# Tuning a helical minibinder against MraZ

The target was the transcriptional regulator MraZ from a Deltaproteobacteria bacterium: MLFPSLNAELRLDPKGRVMLPRALRTALDLAGVNRLVAFANGGPGAGLAFYKVEDFAAMAERYQGADPMDPRARLFALAVHSTAQRVSIDSAGRMLIPKELRSLLSLERDLYLFTAGPWFELWDRRRWADQAYPDAASLWEQLNGLGALSMPRTEPVAP

The starting design was an 86-residue minibinder: SSAASSGGDFPYDLNDEDFWQEVAKDFDDLVDNIKKIGAKAAYDKFMEKYFGPDPDPSNMSPSESFAYKTIMRKLYAHLQWRQMQQ

In silico complex, binder last:
Amino acid sequence: MLFPSLNAELRLDPKGRVMLPRALRTALDLAGVNRLVAFANGGPGAGLAFYKVEDFAAMAERYQGADPMDPRARLFALAVHSTAQRVSIDSAGRMLIPKELRSLLSLERDLYLFTAGPWFELWDRRRWADQAYPDAASLWEQLNGLGALSMPRTEPVAP
Amino acid sequence: SSAASSGGDFPYDLNDEDFWQEVAKDFDDLVDNIKKIGAKAAYDKFMEKYFGPDPDPSNMSPSESFAYKTIMRKLYAHLQWRQMQQ
Repeated sequence: MLFPSLNAELRLDPKGRVMLPRALRTALDLAGVNRLVAFANGGPGAGLAFYKVEDFAAMAERYQGADPMDPRARLFALAVHSTAQRVSIDSAGRMLIPKELRSLLSLERDLYLFTAGPWFELWDRRRWADQAYPDAASLWEQLNGLGALSMPRTEPVAP
Repeated sequence: SSAASSGGDFPYDLNDEDFWQEVAKDFDDLVDNIKKIGAKAAYDKFMEKYFGPDPDPSNMSPSESFAYKTIMRKLYAHLQWRQMQQ
């Protein structure tokens, strides 16, 4: 299942819950999903990533067999080992963010949510707004990788 | 207005779900265009639609910068997912 493409500003309530955006709640209800796996997406300025339990399990299996020298596999394994927790969505569409994760990522009242295909991410809004976008080279590396897979030998011009 | 404290230079409403669905379609088109016109041209075509020709991230207004960061983070995620599909 892919989550609908959306972004939203959310507010963390005093009990540590957020109300999920309506389109996201509707998609989860139609799929019969009321539990997700949350973990800290590693690296500087980390946010929370949220997957369906089945999608998280499939991704974890994929990384279990991955090259241990692959930096992405190592970051994922660290995040899983250190921070992964199940979270529940109640009948009103509220989701409790565990206190441990709220403390780890310094989540305050104002949050920012966006969907990313089969997962969504939740960030402290002020930290997201203040963060310089650090990694054009990593984006370009991904684009070049897709180009190499799609075209026999043509390499994209680097930015 | 929807362009509250961050200023209002970015021409699209970041709270509009239809906008983000259009962005998601454009991510798919970007990746599919790589085979046809190469990664640089596909990227430039996407960027020109949302930020105009030859965008300069260091010279963006606060609202443009916020939109740029958000779209780039979502694009990173989309590219990672597309690579996992292969």

The site on MraZ ran from a strand surface (L6, N7, Y112, F114, W119, E121), past W128 and Y133, to a hydrophobic helical face (L139, W140, L143, L146). The binder's third helix spanned it, with the other two helices contributing at the edges. All structures here were computed, and every effect on binding reflects a prediction model's assessment of the interface rather than a measurement. Each binder mutant was compared with the parent, the best design at that point.

## The third helix and its flanks

L14F/Y43R/K69E underperformed the parent by a wide margin in silico and could not be placed confidently on MraZ. In the parent, L14 only grazed target N7, but Y43 lay against target W140 and L143, and K69 hydrogen-bonded to the backbone of target A129. A charge probably suited the hydrophobic patch poorly, and the new glutamate may have been repelled by target D130.

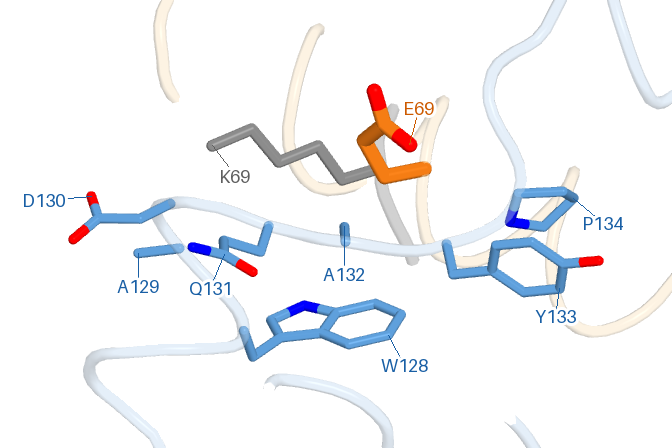
K69E, with the old side chain gray, the new one orange, and target residues including A129, D130 and A132 blue. Throughout, dashed lines are the polar contacts of just the one model drawn; only those that persist from model to model count as bonds in the text.

Y43V/Y76L/A77Y also underperformed, leaving no reliable model of the complex. Besides shrinking binder Y43, it removed the Y76 ring from target Y133, S138 and L139, and added bulk where A77 had met target W119. Lost packing and crowding were both plausible causes.

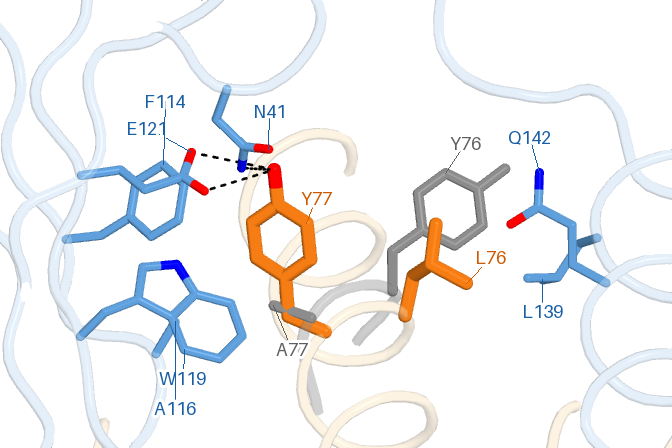
Y76L/A77Y among target F114, W119, L139 and Q142.

With G38S/F66I/R73N, the design heavily underperformed in silico, and its placement was uncertain. Binder G38 had been peripheral, whereas F66 had nestled among target Y112, R125, W128 and A129. Binder R73 had lain across target F114 and W128 while forming a salt bridge to E121, a job for which asparagine presumably lacked both reach and charge.

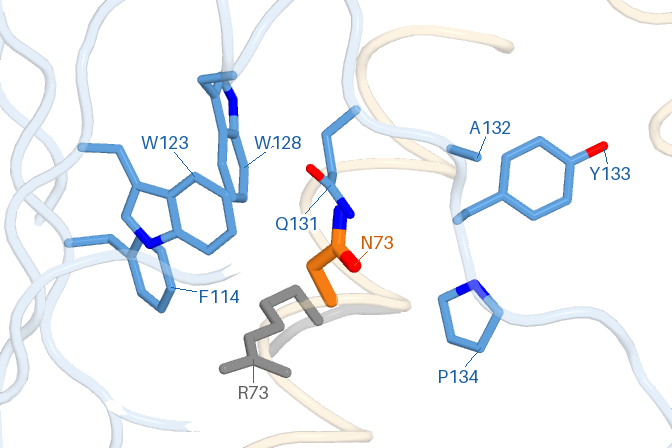
R73N beside target F114, W128 and A132.

W20R/M72I/Q83I underperformed badly, with no trustworthy pose. Binder W20 had covered target S5, L6 and N7, while M72 had touched target Y133 and Q83 had engaged target Q142 and L146. Losing the indole may have mattered, as may putting two β-branched residues into a helix.

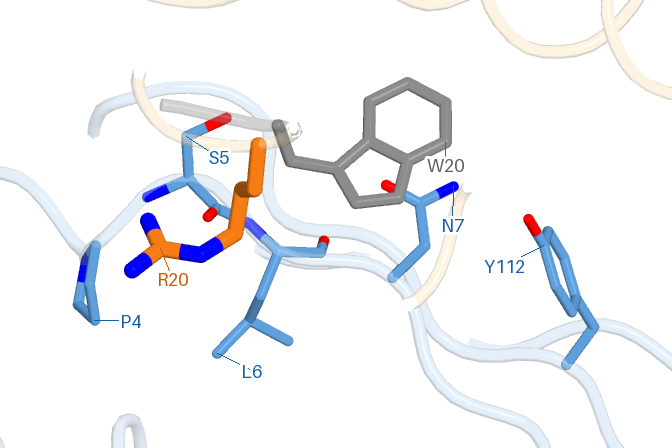
W20R laid onto the parent's pose, near target S5, L6 and N7.

The mutant I34L/M72E/A77I underperformed in silico and did not dock convincingly. It reshaped the side chain facing target L146, put a carboxylate by target Y133, and enlarged the alanine next to target W119. Any of these could have disturbed the packing.

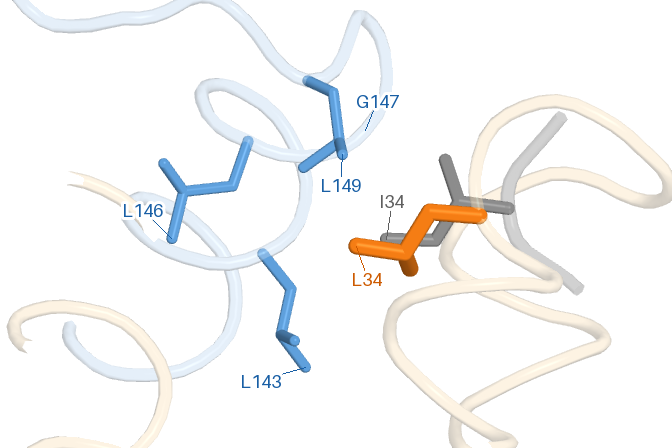
I34L near target L143, L146 and L149.

## The strand surface and the patch around target W128

T70S/K74N/A77S outperformed the parent by a wide margin in silico and took its place. Binder S70 kept the hydrogen bond to target W128 and packed on that ring instead of Y112. Binder N74 still hydrogen-bonded to target N7 and touched F114, but gave up the lysine's bonds to the target backbone at L6 and T115. Binder residue 77 switched from target W119 to F114.

Elsewhere, binder K69 traded its backbone bond with target A129 for a salt bridge to D130, binder R73 gained a bond to the backbone of target A132, and binder W20 lost its backbone bond to target S5. Shorter side chains at 70 and 74 may have let the helix seat better, though no single mutation could be credited.

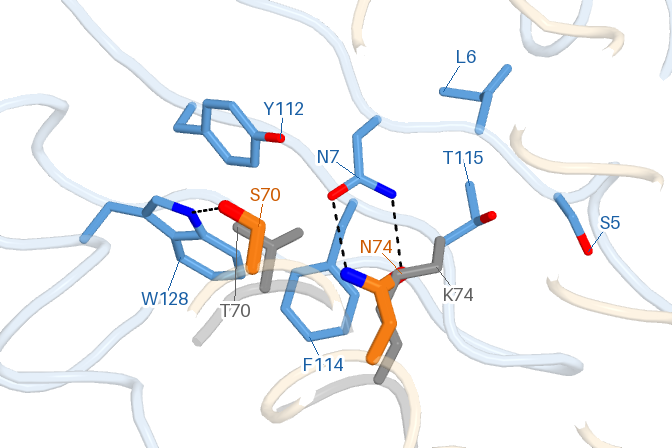
K74N/T70S with target N7, Y112, F114 and W128.

On this new parent, S77E/Q80D/R82Q underperformed severely and yielded no dependable complex. Binder Q80 had only brushed the target and R82 had no steady partner, but S77 had rested on target F114. Two new carboxylates near that aromatic surface and target E121 were probably costly to bury.

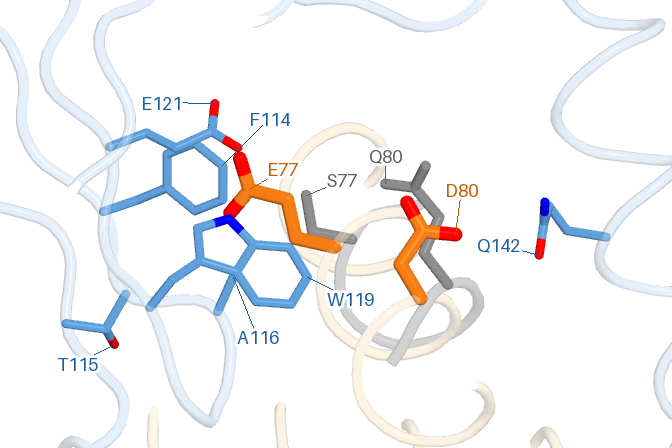
S77E/Q80D overlaid on the parent's pose, with target F114, W119, E121 and Q142.

Q21E/V31A/F66W greatly underperformed in silico, its binding mode unresolved. Binder Q21 had scarcely reached target S5, so the likelier causes were trimming V31 away from target L146 or fitting a larger ring between target Y112 and W128.

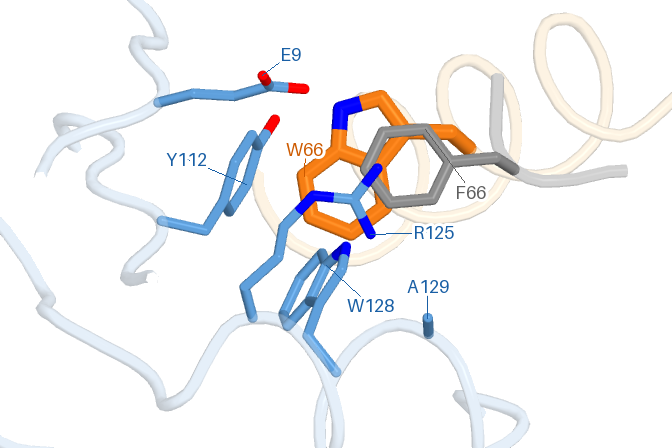
F66W among target Y112, R125, W128 and A129.

F66Q/W81G/Q83G likewise underperformed by a long way, without a credible pose. It removed both the F66 ring and the W81 indole, which had covered target L2, P118 and W119. Binder Q83 had made little contact, but two glycines may also have loosened the helix.

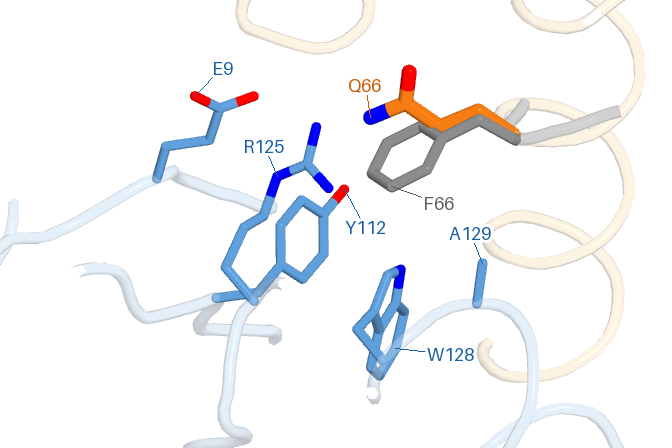
F66Q superimposed on the parent's pose, beside target Y112, R125 and W128.

## The hydrophobic helix and the loop at target Y133

For E17I/L75I/Y76F, the underperformance in silico was large and the docking uncertain. Binder E17 had touched target L6, L75 had met target L139, and Y76 had lain among target P134, S138, L139 and Q142. Leucine's shape or tyrosine's hydroxyl may have mattered, but the contacts did not single out a cause.

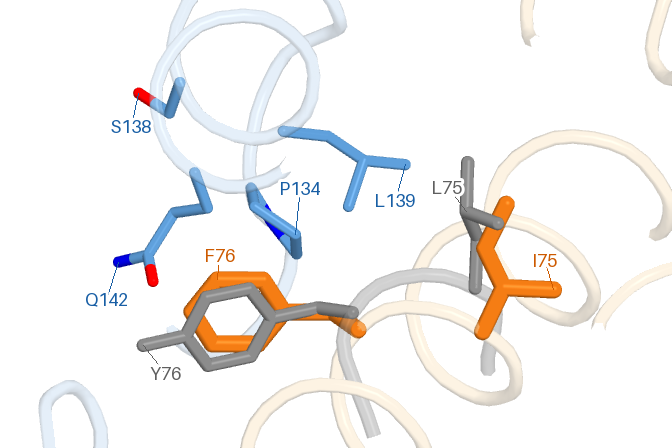
Y76F/L75I against target P134, S138, L139 and Q142.

A39N/Y43F/K69R underperformed the parent. Binder N39 added a hydrogen bond to target N144, and F43 packed against target L139, W140 and L143. Binder R69, however, kept only target Y133, losing A129 and the D130 salt bridge, while binder I34 and M72 lost target L143 and P134, respectively. The losses apparently outweighed the gains.

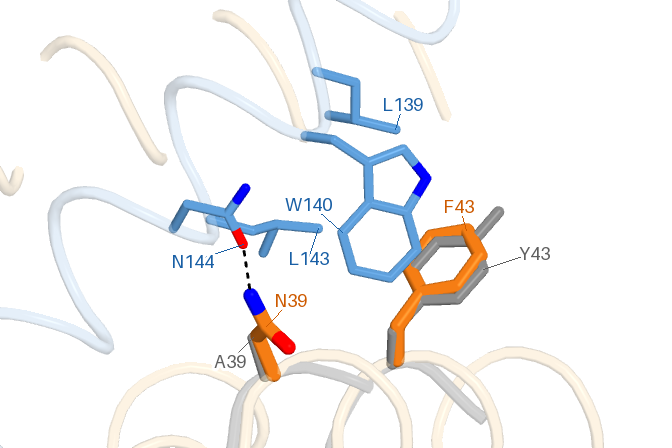
Y43F/A39N alongside target L139, W140, L143 and N144.

Q21A/M72R/Q86L sharply underperformed in silico. Contacts at binder positions 21 and 86 were unchanged, and R72 gained hydrogen bonds to target Y133 and the P134 backbone. Yet binder I34 left target L146, and K69 lost its salt bridge. The new bonds may not have repaid the cost of burying a charge by target L139.

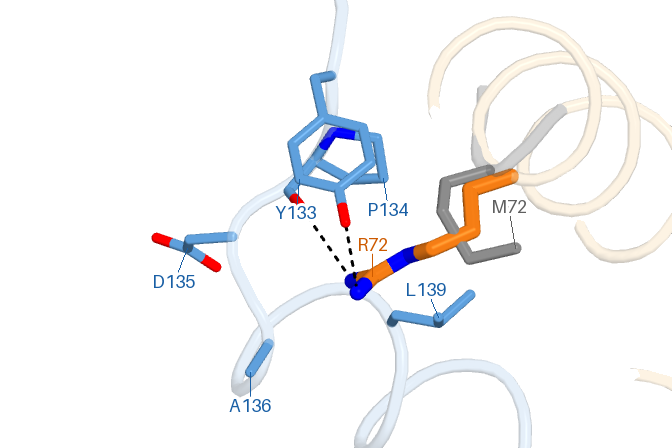
M72R next to target Y133, P134 and L139.

## The binder's C-terminal end and the interface rim

Y43F/W81Y/M84L underperformed as well. Binder F43 retained its packing and L84 kept the backbone hydrogen bond to target R62, but the smaller Y81 no longer reached target W119. That gap may have contributed, along with binder K69 parting from target A129 and D130.

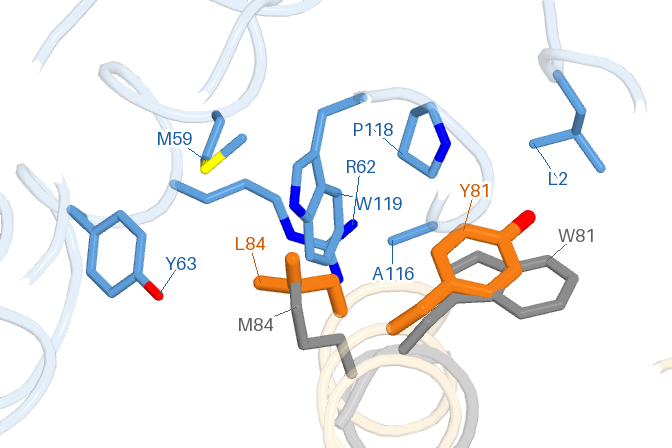
W81Y/M84L with target L2, R62, P118 and W119.

In silico, E17K/A24V/M72F underperformed markedly, and no reliable pose emerged. It reversed a charge beside target L6, added bulk near target S5, and put a rigid ring where methionine had fitted against target Y133 and P134. Isoleucine, glutamate, arginine and phenylalanine at binder position 72 had all appeared in underperformers, suggesting a preference for a flexible, uncharged chain, although none was tested alone.

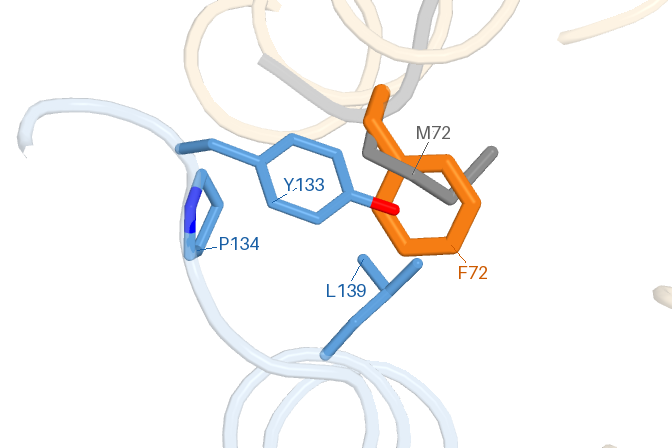
M72F beside target Y133, P134 and L139.

S65D/Q83R/Q85E outperformed the parent in silico and was kept. Where binder Q83 had only skimmed target Q142, G145 and L146, R83 packed against all three and hydrogen-bonded to Q142. Arginine's long stem and polar tip plausibly suited this partly hydrophobic edge. Binder positions 65 and 85 had no steady target contact before or after, but their new charges could have helped indirectly.

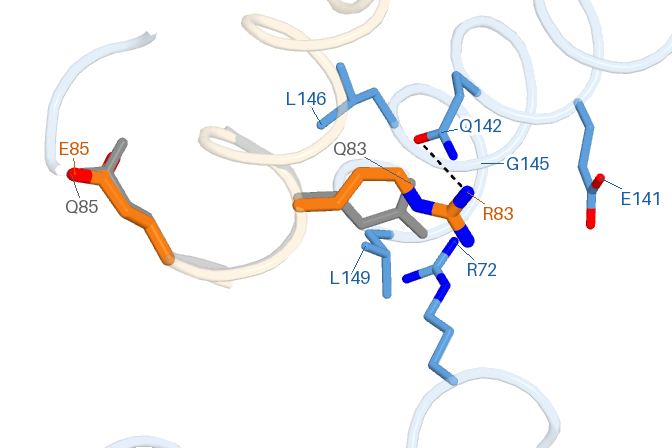
Q83R/Q85E with target Q142, G145, L146 and L149.

## The whole interface

The best design carried T70S/K74N/A77S together with S65D/Q83R/Q85E. It far outperformed the starting design in silico and had a confidently predicted interface.

Its sequence was: SSAASSGGDFPYDLNDEDFWQEVAKDFDDLVDNIKKIGAKAAYDKFMEKYFGPDPDPSNMSPSEDFAYKSIMRNLYSHLQWRRMEQ

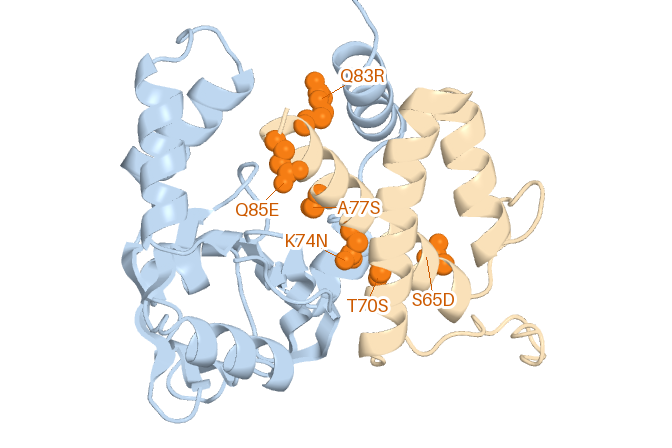
The final complex, with the target pale blue, the binder pale orange, and side chains that differ from the start as orange spheres.

Because mutations always came in groups, the preferences at single positions remained inferences. The predictions favored aromatic anchors on the binder: F66 against target Y112 and W128, Y76 along target P134 and L139, W81 over target P118 and W119, Y43 on target W140, and W20 on target L6 and N7. Aliphatic binder residues I34, L75 and L79 covered the target's helical leucines, while a flexible M72 met target Y133.

Among polar binder residues, the predictions favored R73 reaching target E121, R83 lying along target Q142, and compact S70, N74 and S77 facing target W128, N7 and F114. They disfavored designs that resized the aromatic anchors, put bulk or charge at position 77, placed charges at 43 or 72, or introduced glycines into the third helix.